# Shaping a minibinder for a PAAR domain-containing protein

The target is a PAAR domain-containing protein from Enterobacteriaceae.

Target sequence: MKQYTNEFTAQIQASFNEPTFTPEQIASMAESARAIIAEQRETNRLHPVIGIYRFATVGSLTRRGGIVHETNHEAKMQAENGEMMSIALKGDEVVYPDGTTARIATSTGKSKTCKGRGIALVGSKLDNGDEIISTPQSGVMCPVRRGIPFPEDFLADEATA

Starting binder sequence: MFLDLPAGHELYQLENGSMVLWRNDKEEDDYIEVYFWRPGDPAPEDESVFGPATDEQIRAIRAIFEAAAR

Predicted starting complex, target first:
Amino acid sequence: MKQYTNEFTAQIQASFNEPTFTPEQIASMAESARAIIAEQRETNRLHPVIGIYRFATVGSLTRRGGIVHETNHEAKMQAENGEMMSIALKGDEVVYPDGTTARIATSTGKSKTCKGRGIALVGSKLDNGDEIISTPQSGVMCPVRRGIPFPEDFLADEATA
Amino acid sequence: MFLDLPAGHELYQLENGSMVLWRNDKEEDDYIEVYFWRPGDPAPEDESVFGPATDEQIRAIRAIFEAAAR
Repeated sequence: MKQYTNEFTAQIQASFNEPTFTPEQIASMAESARAIIAEQRETNRLHPVIGIYRFATVGSLTRRGGIVHETNHEAKMQAENGEMMSIALKGDEVVYPDGTTARIATSTGKSKTCKGRGIALVGSKLDNGDEIISTPQSGVMCPVRRGIPFPEDFLADEATA
Repeated sequence: MFLDLPAGHELYQLENGSMVLWRNDKEEDDYIEVYFWRPGDPAPEDESVFGPATDEQIRAIRAIFEAAAR
């Protein structure tokens, strides 16, 4: 299964920071939709995206050769191939080739949760010091915006979520 | 493309033209879902995709989605 990292390519930067819609498309939208587009353009101007953290899932890989194991919760996403994938959460298990395990320890924190558990990311640490380094999905990620710090509990040791 | 949308939604358009919509429904079961549309799929129509969004918010999100899909 193809693996994706947090590499911030020019293509990804453009997909976040450059205008998507033509003036004609915007003019044809209802006022409420135009307001959303205008607000997003202002946010991108003031606080451009300068990096990403992709969501981890079942099948995400760790630096020491672990794999995020099948989960027992219902946080799901549809992959590009139409199959449902489990999103990884703080506390989910990573399994190593020798059968030992570790738990995901850091996450998005309280800003993004499922049942009170933060979303695991590429870059999340495990309780054994390992780190998630790649994920088998490319569709969802947390943007890093210049001038907008993450909450204190984002990817933080000993956070409650 | 990336858009922050009302009611905790975020919309991405990938290089291949596919659209990804996800939401964090902090008010109902603290639940996250991710929806994926391929080029040619119909735009989302109803509340099951949009969670707690109001009718006005749903219409705005749908309009943006339809413009992005064309």

Every structure here, and every verdict on whether binding strengthens, weakens or holds, is computed rather than measured.

## The binder's first three strands

Step 1. What happens with leucine in place of Tyr12, on the binder's second strand?

Prediction: The variant is predicted to bind far more weakly than the starting design, which serves as the reference until something beats it. Tyr12 rests against target Phe16 and Val140 and hydrogen-bonds to the backbone of target Met141. Leucine has neither ring nor hydroxyl, and no reliable binding pose emerges.

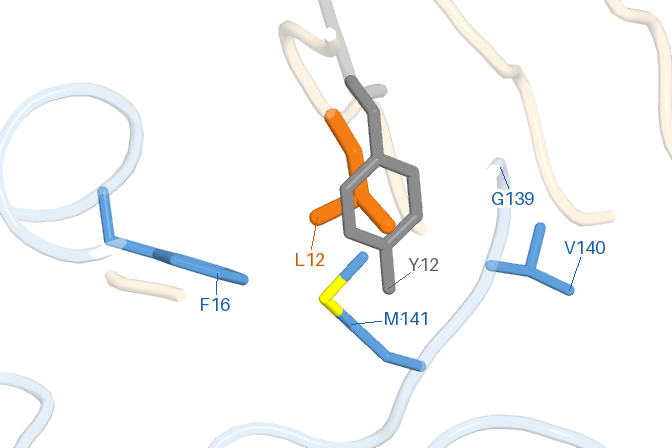
Leucine (orange) in place of Tyr12 (gray), overlaid on the reference pose, with target Phe16, Val140 and Met141 in blue. Each close-up shows one of several predicted models, with close polar atoms joined by dashes; the discussion ignores those that don't recur across predictions.

Step 2. How does alanine fare in place of Val20, on the third strand?

Prediction: Predicted affinity falls steeply. Val20 lies against target Gly139, and with alanine the binder cannot be placed confidently. Since glycine has no side chain, the binder may need to supply the bulk here.

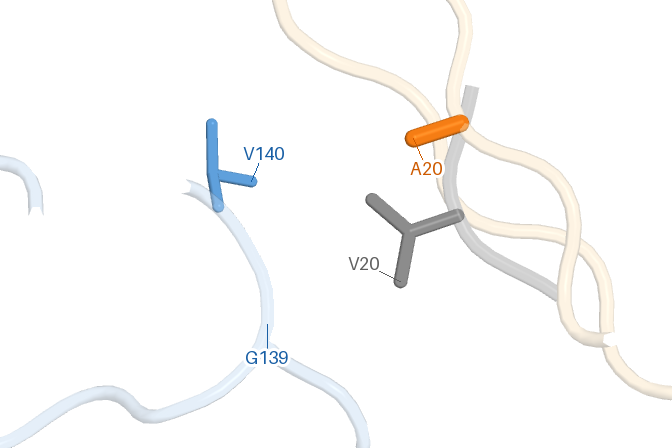
Alanine in place of Val20, beside target Gly139 and Val140.

Step 3. What about phenylalanine in place of Tyr12?

Prediction: The predicted loss is large, and the pose becomes uncertain. Only the hydroxyl is removed, which suggests that its hydrogen bond to the target's Met141 backbone matters and that a ring alone is insufficient.

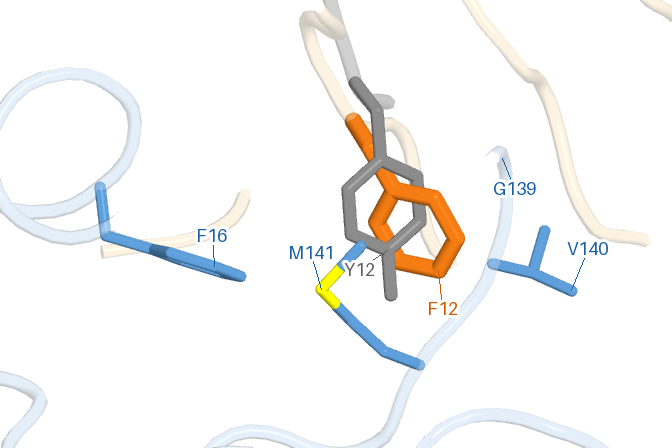
Phenylalanine in place of Tyr12, overlaid on the reference pose, with target Phe16, Val140 and Met141.

Step 4. What does valine do in place of Phe2, on the first strand?

Prediction: It is predicted to diminish binding greatly. Phe2 pairs its backbone with target Ser15 and touches target Phe16 and Pro143. The variant has no dependable pose, perhaps because short, branched valine cannot cover those two rings.

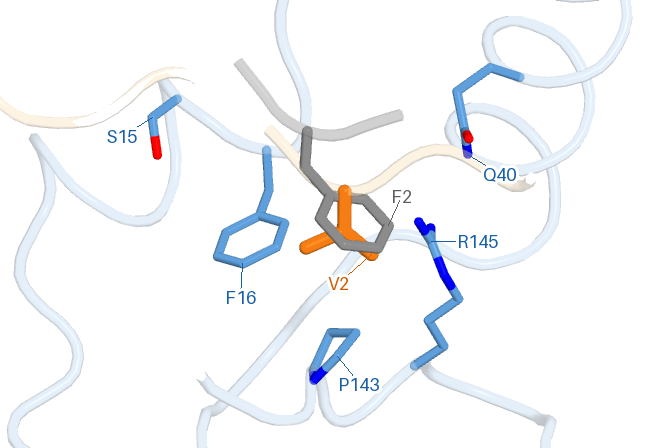
Valine in place of Phe2, overlaid on the reference pose, with target Ser15, Phe16 and Pro143.

## The fourth strand, the helix and a loop

Step 5. What follows from isoleucine in place of Val34, on the fourth strand, and tyrosine in place of Glu56, in the helix?

Prediction: The pair is predicted to bind much more weakly. Val34 sits against target Met77 and Val140 and pairs with the backbone of target Gln78, while Glu56 meets target Ser32. Either larger side chain might crowd the interface, but there is no trustworthy pose to check.

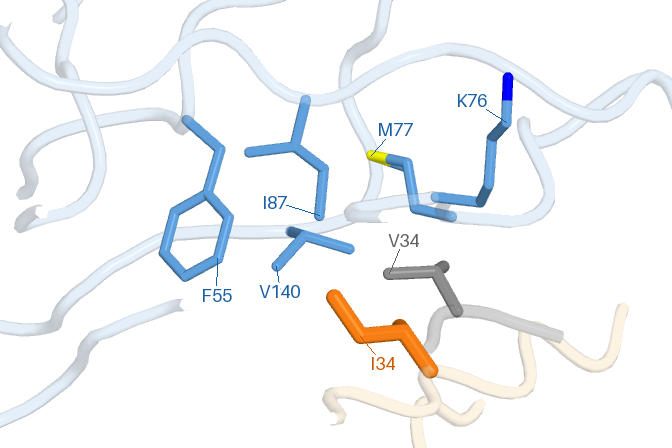
Isoleucine in place of Val34, among target Phe55, Met77, Ile87 and Val140.

Step 6. How about aspartate in place of Pro6, on the first strand, with valine in place of Ala60, in the helix?

Prediction: Predicted affinity falls sharply, and no convincing complex forms. Pro6 touches target Ile36, and Ala60 touches Ser32 and Ala33 of the same target helix. A charge beside isoleucine could be costly, as could valine's poor fit to helices, but the two effects cannot be separated.

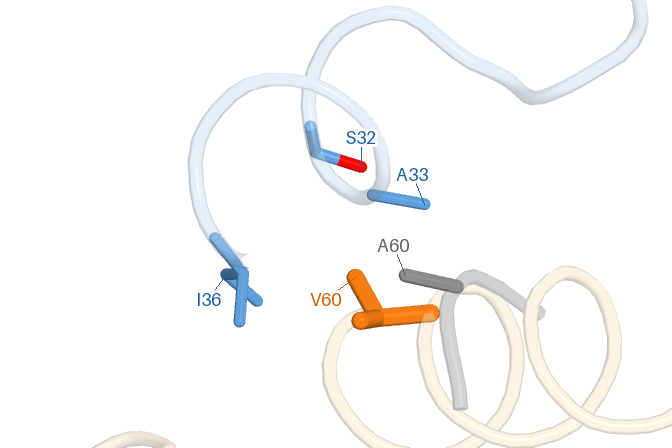
Valine in place of Ala60, facing target Ser32, Ala33 and Ile36.

Step 7. What if the fourth strand has glutamate in place of Asp29 and serine in place of Phe36?

Prediction: A large predicted loss follows, with the binder's placement unresolved. Asp29 bonds to target Lys115 through its backbone, which glutamate could in principle also do. Phe36 covers target Gln78 and Glu80, so losing its broad ring is a plausible, unproven cause.

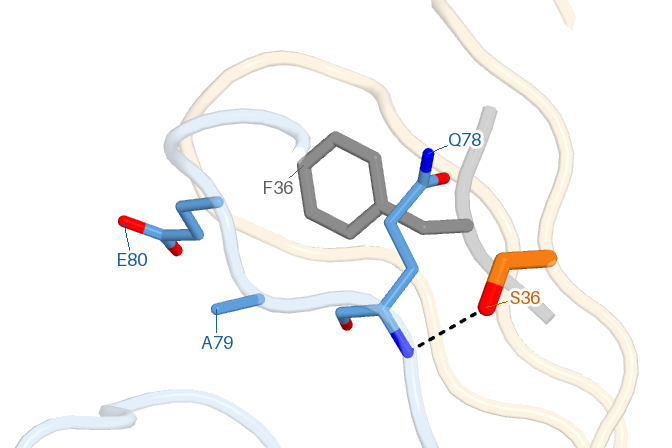
Serine in place of Phe36, near target Gln78, Ala79 and Glu80.

Step 8. What comes of phenylalanine in place of Tyr12 together with alanine in place of Glu15, in a loop?

Prediction: This design is predicted to bind far more weakly. It lacks a reliable pose, and the groups that hydrogen-bond to target Met141 and Gln11 are gone. The Tyr12 edit is very damaging alone, so little can be inferred about Glu15.

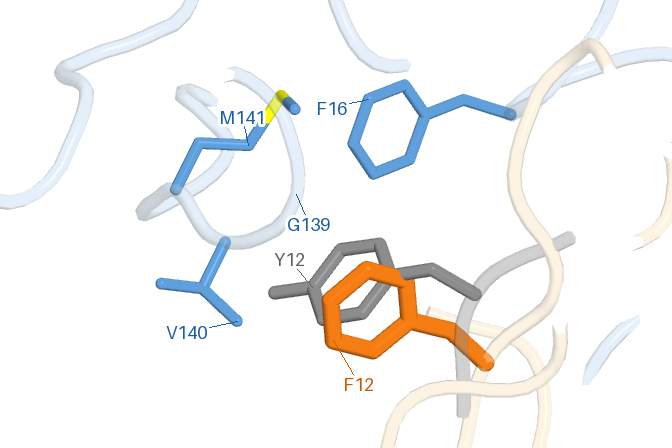
Phenylalanine in place of Tyr12, overlaid on the reference pose, near target Phe16, Gly139, Val140 and Met141.

## Around target Gln40 and Gln78

Step 9. What happens with glutamate in place of Asp4, on the first strand, and glutamine in place of Glu33, on the fourth?

Prediction: Predicted affinity rises greatly, and this design becomes the reference. Position 4 keeps its backbone hydrogen bond to target Gln40. Where Glu33 only grazes target Lys76, Gln33 lies against target Gln78 and bonds to its backbone. Binder Leu14 and Asn16 also gain contacts with target Glu80, while some contacts with the target's Lys112 to Lys115 loop disappear. An amide can donate hydrogen bonds where a carboxylate cannot, which may help, though neither edit is tested alone.

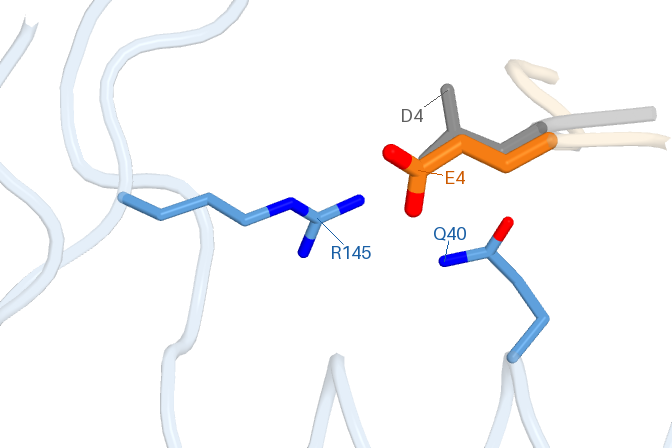
Glutamate in place of Asp4, near target Gln40 and Arg145.

Step 10. How does the binder respond to methionine in place of Phe2 and leucine in place of Gln33?

Prediction: It is predicted to bind more weakly than the new reference. Met2 still reaches target Pro143 but loses target Phe16. Leu33 touches target Met77 and gives up the bond to target Gln78, which its nonpolar side chain cannot make. Either loss could contribute.

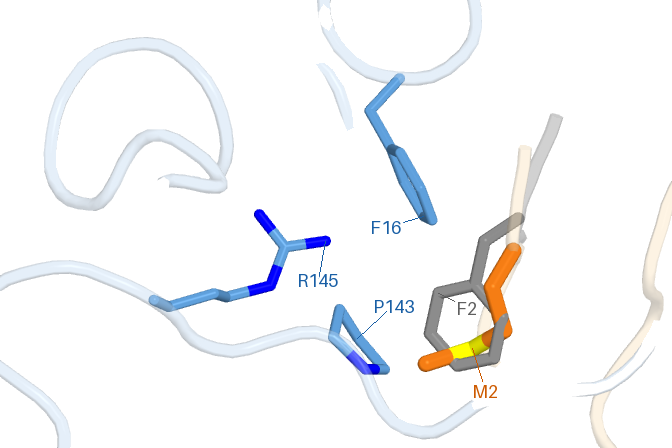
Methionine in place of Phe2, with target Phe16, Pro143 and Arg145.

Step 11. What about tryptophan in place of Glu4 and proline in place of Asp29?

Prediction: Together they are predicted to diminish binding severely. Trp4 retains the backbone bond to target Gln40, whereas Pro29 loses the one Asp29 now makes to target Thr113. Proline has no backbone NH and restricts the chain's shape, a possible explanation, although tryptophan's bulk may also count.

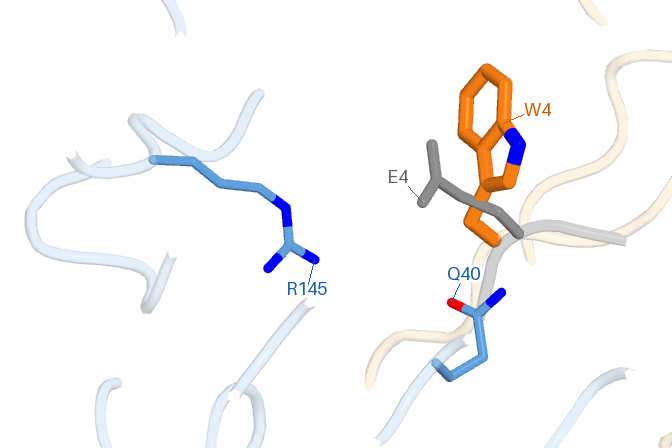
Tryptophan in place of Glu4, beside target Gln40 and Arg145.

Step 12. What does isoleucine do in place of Leu14, on the second strand?

Prediction: It brings a large predicted loss. Leu14 touches target Glu80 and Gly139, while Ile14 reaches only Gly139. The two side chains are isomers, so shape probably matters here, with a branch next to the backbone fitting less well.

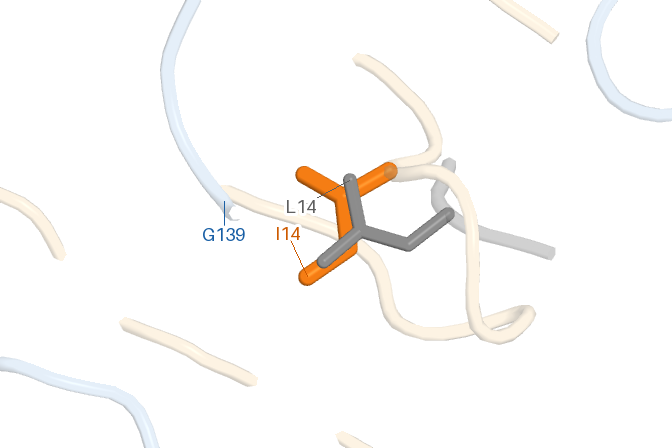
Isoleucine in place of Leu14, near target Gly139, with the reference binder overlaid on the new pose.

Step 13. What follows from aspartate in place of Glu4 and proline in place of Glu15?

Prediction: Predicted affinity falls. Asp4 loses the bond to target Gln40 and only brushes target Arg145. Pro15 removes a negative charge close to target Glu80 and meets target Gln11, Ile12 and Ser15. However, the binder shifts, parting its Tyr12 from target Val140 and its Leu14 from target Glu80, which may outweigh those gains.

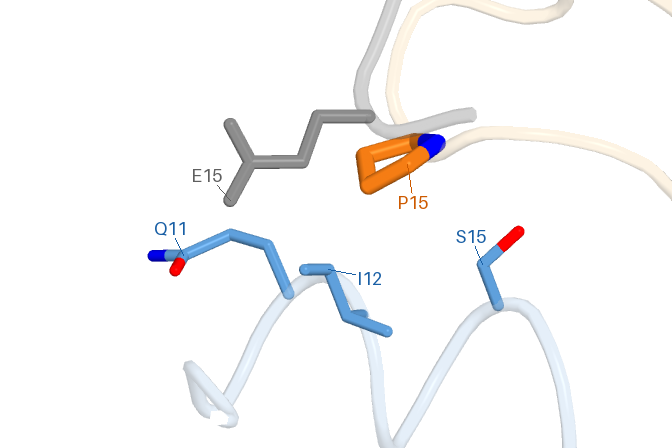
Proline in place of Glu15, near target Gln11, Ile12 and Ser15, with the reference binder overlaid on the new pose.

## The ends of the binder

Step 14. What if there is serine in place of Met1 and, on the fourth strand, tyrosine in place of Asp30?

Prediction: The variant is predicted to bind much more weakly. Ser1 trades packing against target Thr20 for a hydrogen bond. Asp30's salt bridge and hydrogen bond with target Lys115 vanish, leaving neutral Tyr30 skimming target Glu74 in a shifted pose. Losing that attachment may be the main cost, though this step cannot isolate it.

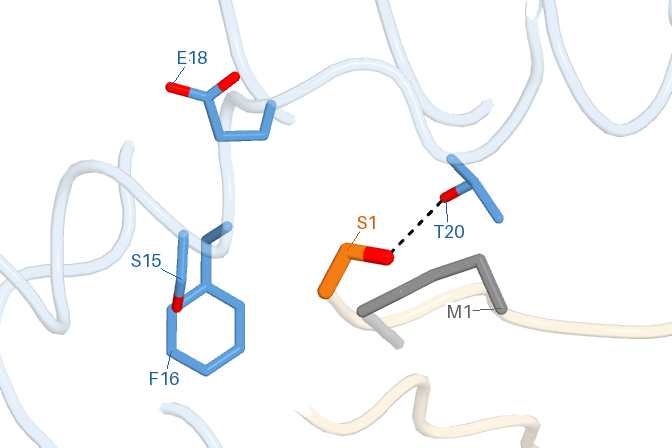
Serine in place of Met1, with target Ser15, Phe16, Glu18 and Thr20.

Step 15. How do tyrosine in place of Phe2 and leucine in place of Ala60 fare?

Prediction: Predicted affinity is about level, so the reference stays. Tyr2 keeps both target Phe16 and Pro143, consistent with an aromatic ring suiting this spot. Leu60 extends beyond target Ser32 to Ala33 and Ile36, but binder Ile64 loses target Phe21, Met29 and Ile37. These changes may cancel out.

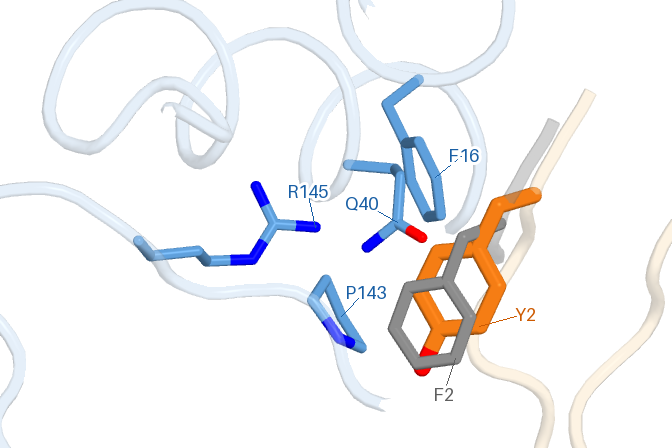
Tyrosine in place of Phe2, with target Phe16, Gln40, Pro143 and Arg145.

Step 16. What about threonine in place of Ala67, near the end of the helix?

Prediction: Binding is predicted to be essentially unchanged, and the edit is not kept. Both residues touch target Phe21 and Met29, and a backbone hydrogen bond to target Gln25 gives way to packing. There seems to be room for a slightly larger side chain.

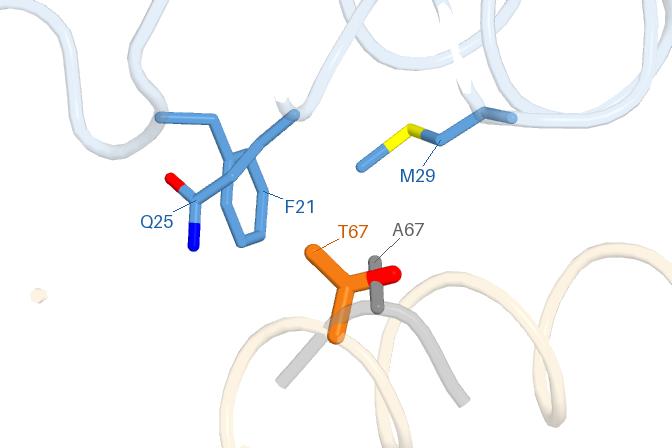
Threonine in place of Ala67, beside target Phe21, Gln25 and Met29.

## The binder's third and fourth strands

Step 17. What happens with serine in place of Gln33?

Prediction: The edit is predicted to diminish binding. Ser33 makes no lasting contact, so the bond to target Gln78 goes, and binder Leu14 and Asn16 lose contacts with target Glu80. Serine is polar but probably too short. Alongside the leucine and glutamate variants, this suggests a need for both reach and a hydrogen-bond donor.

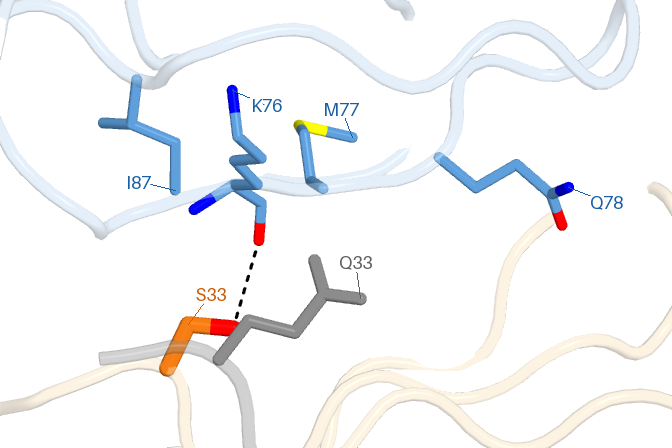
Serine in place of Gln33, near target Lys76, Met77, Gln78 and Ile87.

Step 18. How does glutamine fare in place of Val20?

Prediction: The design is predicted to bind more tightly and becomes the reference. Val20 by now makes only glancing contact with target Gln78 and Val140, whereas Gln20 hydrogen-bonds to the Gln78 backbone. Binder Leu3 also picks up target Phe21, and binder Glu15 bonds to target Gln11. Given the earlier result with alanine, a long side chain with a polar tip appears to suit this gap.

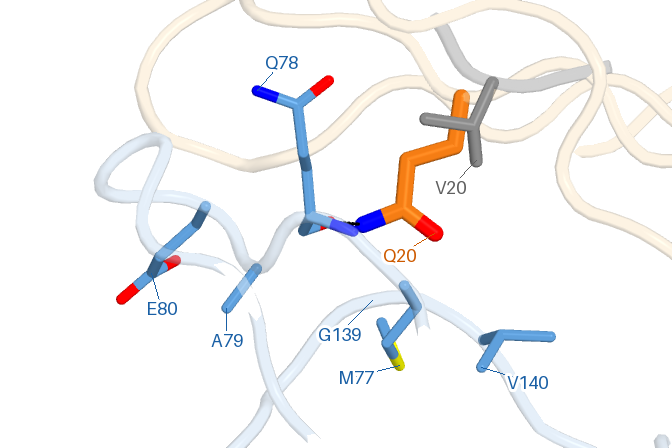
Glutamine in place of Val20, with target Gln78, Glu80, Gly139 and Val140.

Step 19. What does tyrosine in place of Asp30 do by itself?

Prediction: Predicted affinity falls steeply, and the reference stands. Asp30 hydrogen-bonds to the backbone of target Lys115, and the variant yields no credible pose. As step 14 hints, this target loop seems to suit a small acidic residue better than a bulky ring.

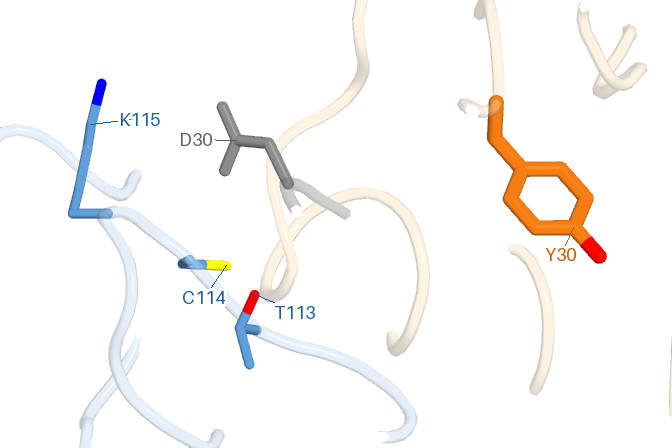
Tyrosine in place of Asp30, overlaid on the reference pose, with target Thr113, Cys114 and Lys115.

## The whole interface

The best design comes from step 18, with glutamate in place of Asp4, glutamine in place of Val20 and glutamine in place of Glu33. It is predicted to bind far more tightly than the starting design, and its interface is modelled with confidence.

Final binder sequence: MFLELPAGHELYQLENGSMQLWRNDKEEDDYIQVYFWRPGDPAPEDESVFGPATDEQIRAIRAIFEAAAR

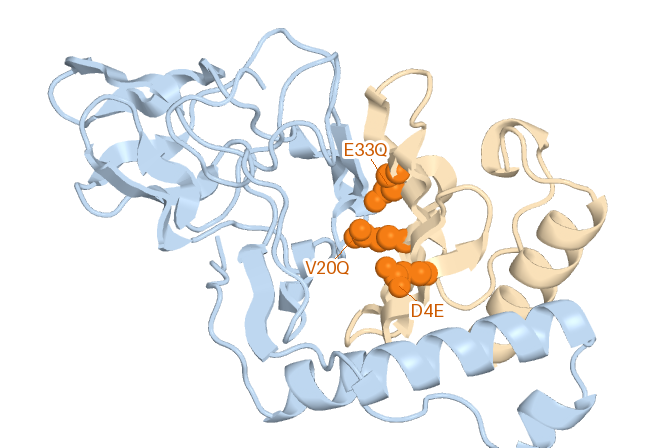
The final complex, with the target pale blue, the binder pale orange and the side chains that differ from the start as orange spheres.

The predictions favor binder side chains that hydrogen-bond to the target's backbone: tyrosine at 12 for target Met141, glutamines at 20 and 33 for target Gln78, and aspartate at 30 for target Lys115. Around these, they favor well-fitted packing, with an aromatic ring at binder position 2 against target Phe16 and Pro143, and leucine at 14 against target Glu80 and Gly139. Binder Glu4, Asp29 and Phe36 are sensible to keep, though the evidence comes only from paired edits. The binder's helix appears to tolerate leucine at 60 or threonine at 67, without a predicted gain.

The predictions argue against removing the hydroxyl at binder position 12, shrinking the side chains at 2, 20 or 33, moving the branch at 14, or putting a bulky ring at 30. Prolines at 15 and 29 also merit caution, since each appears in a pair of edits predicted to weaken binding.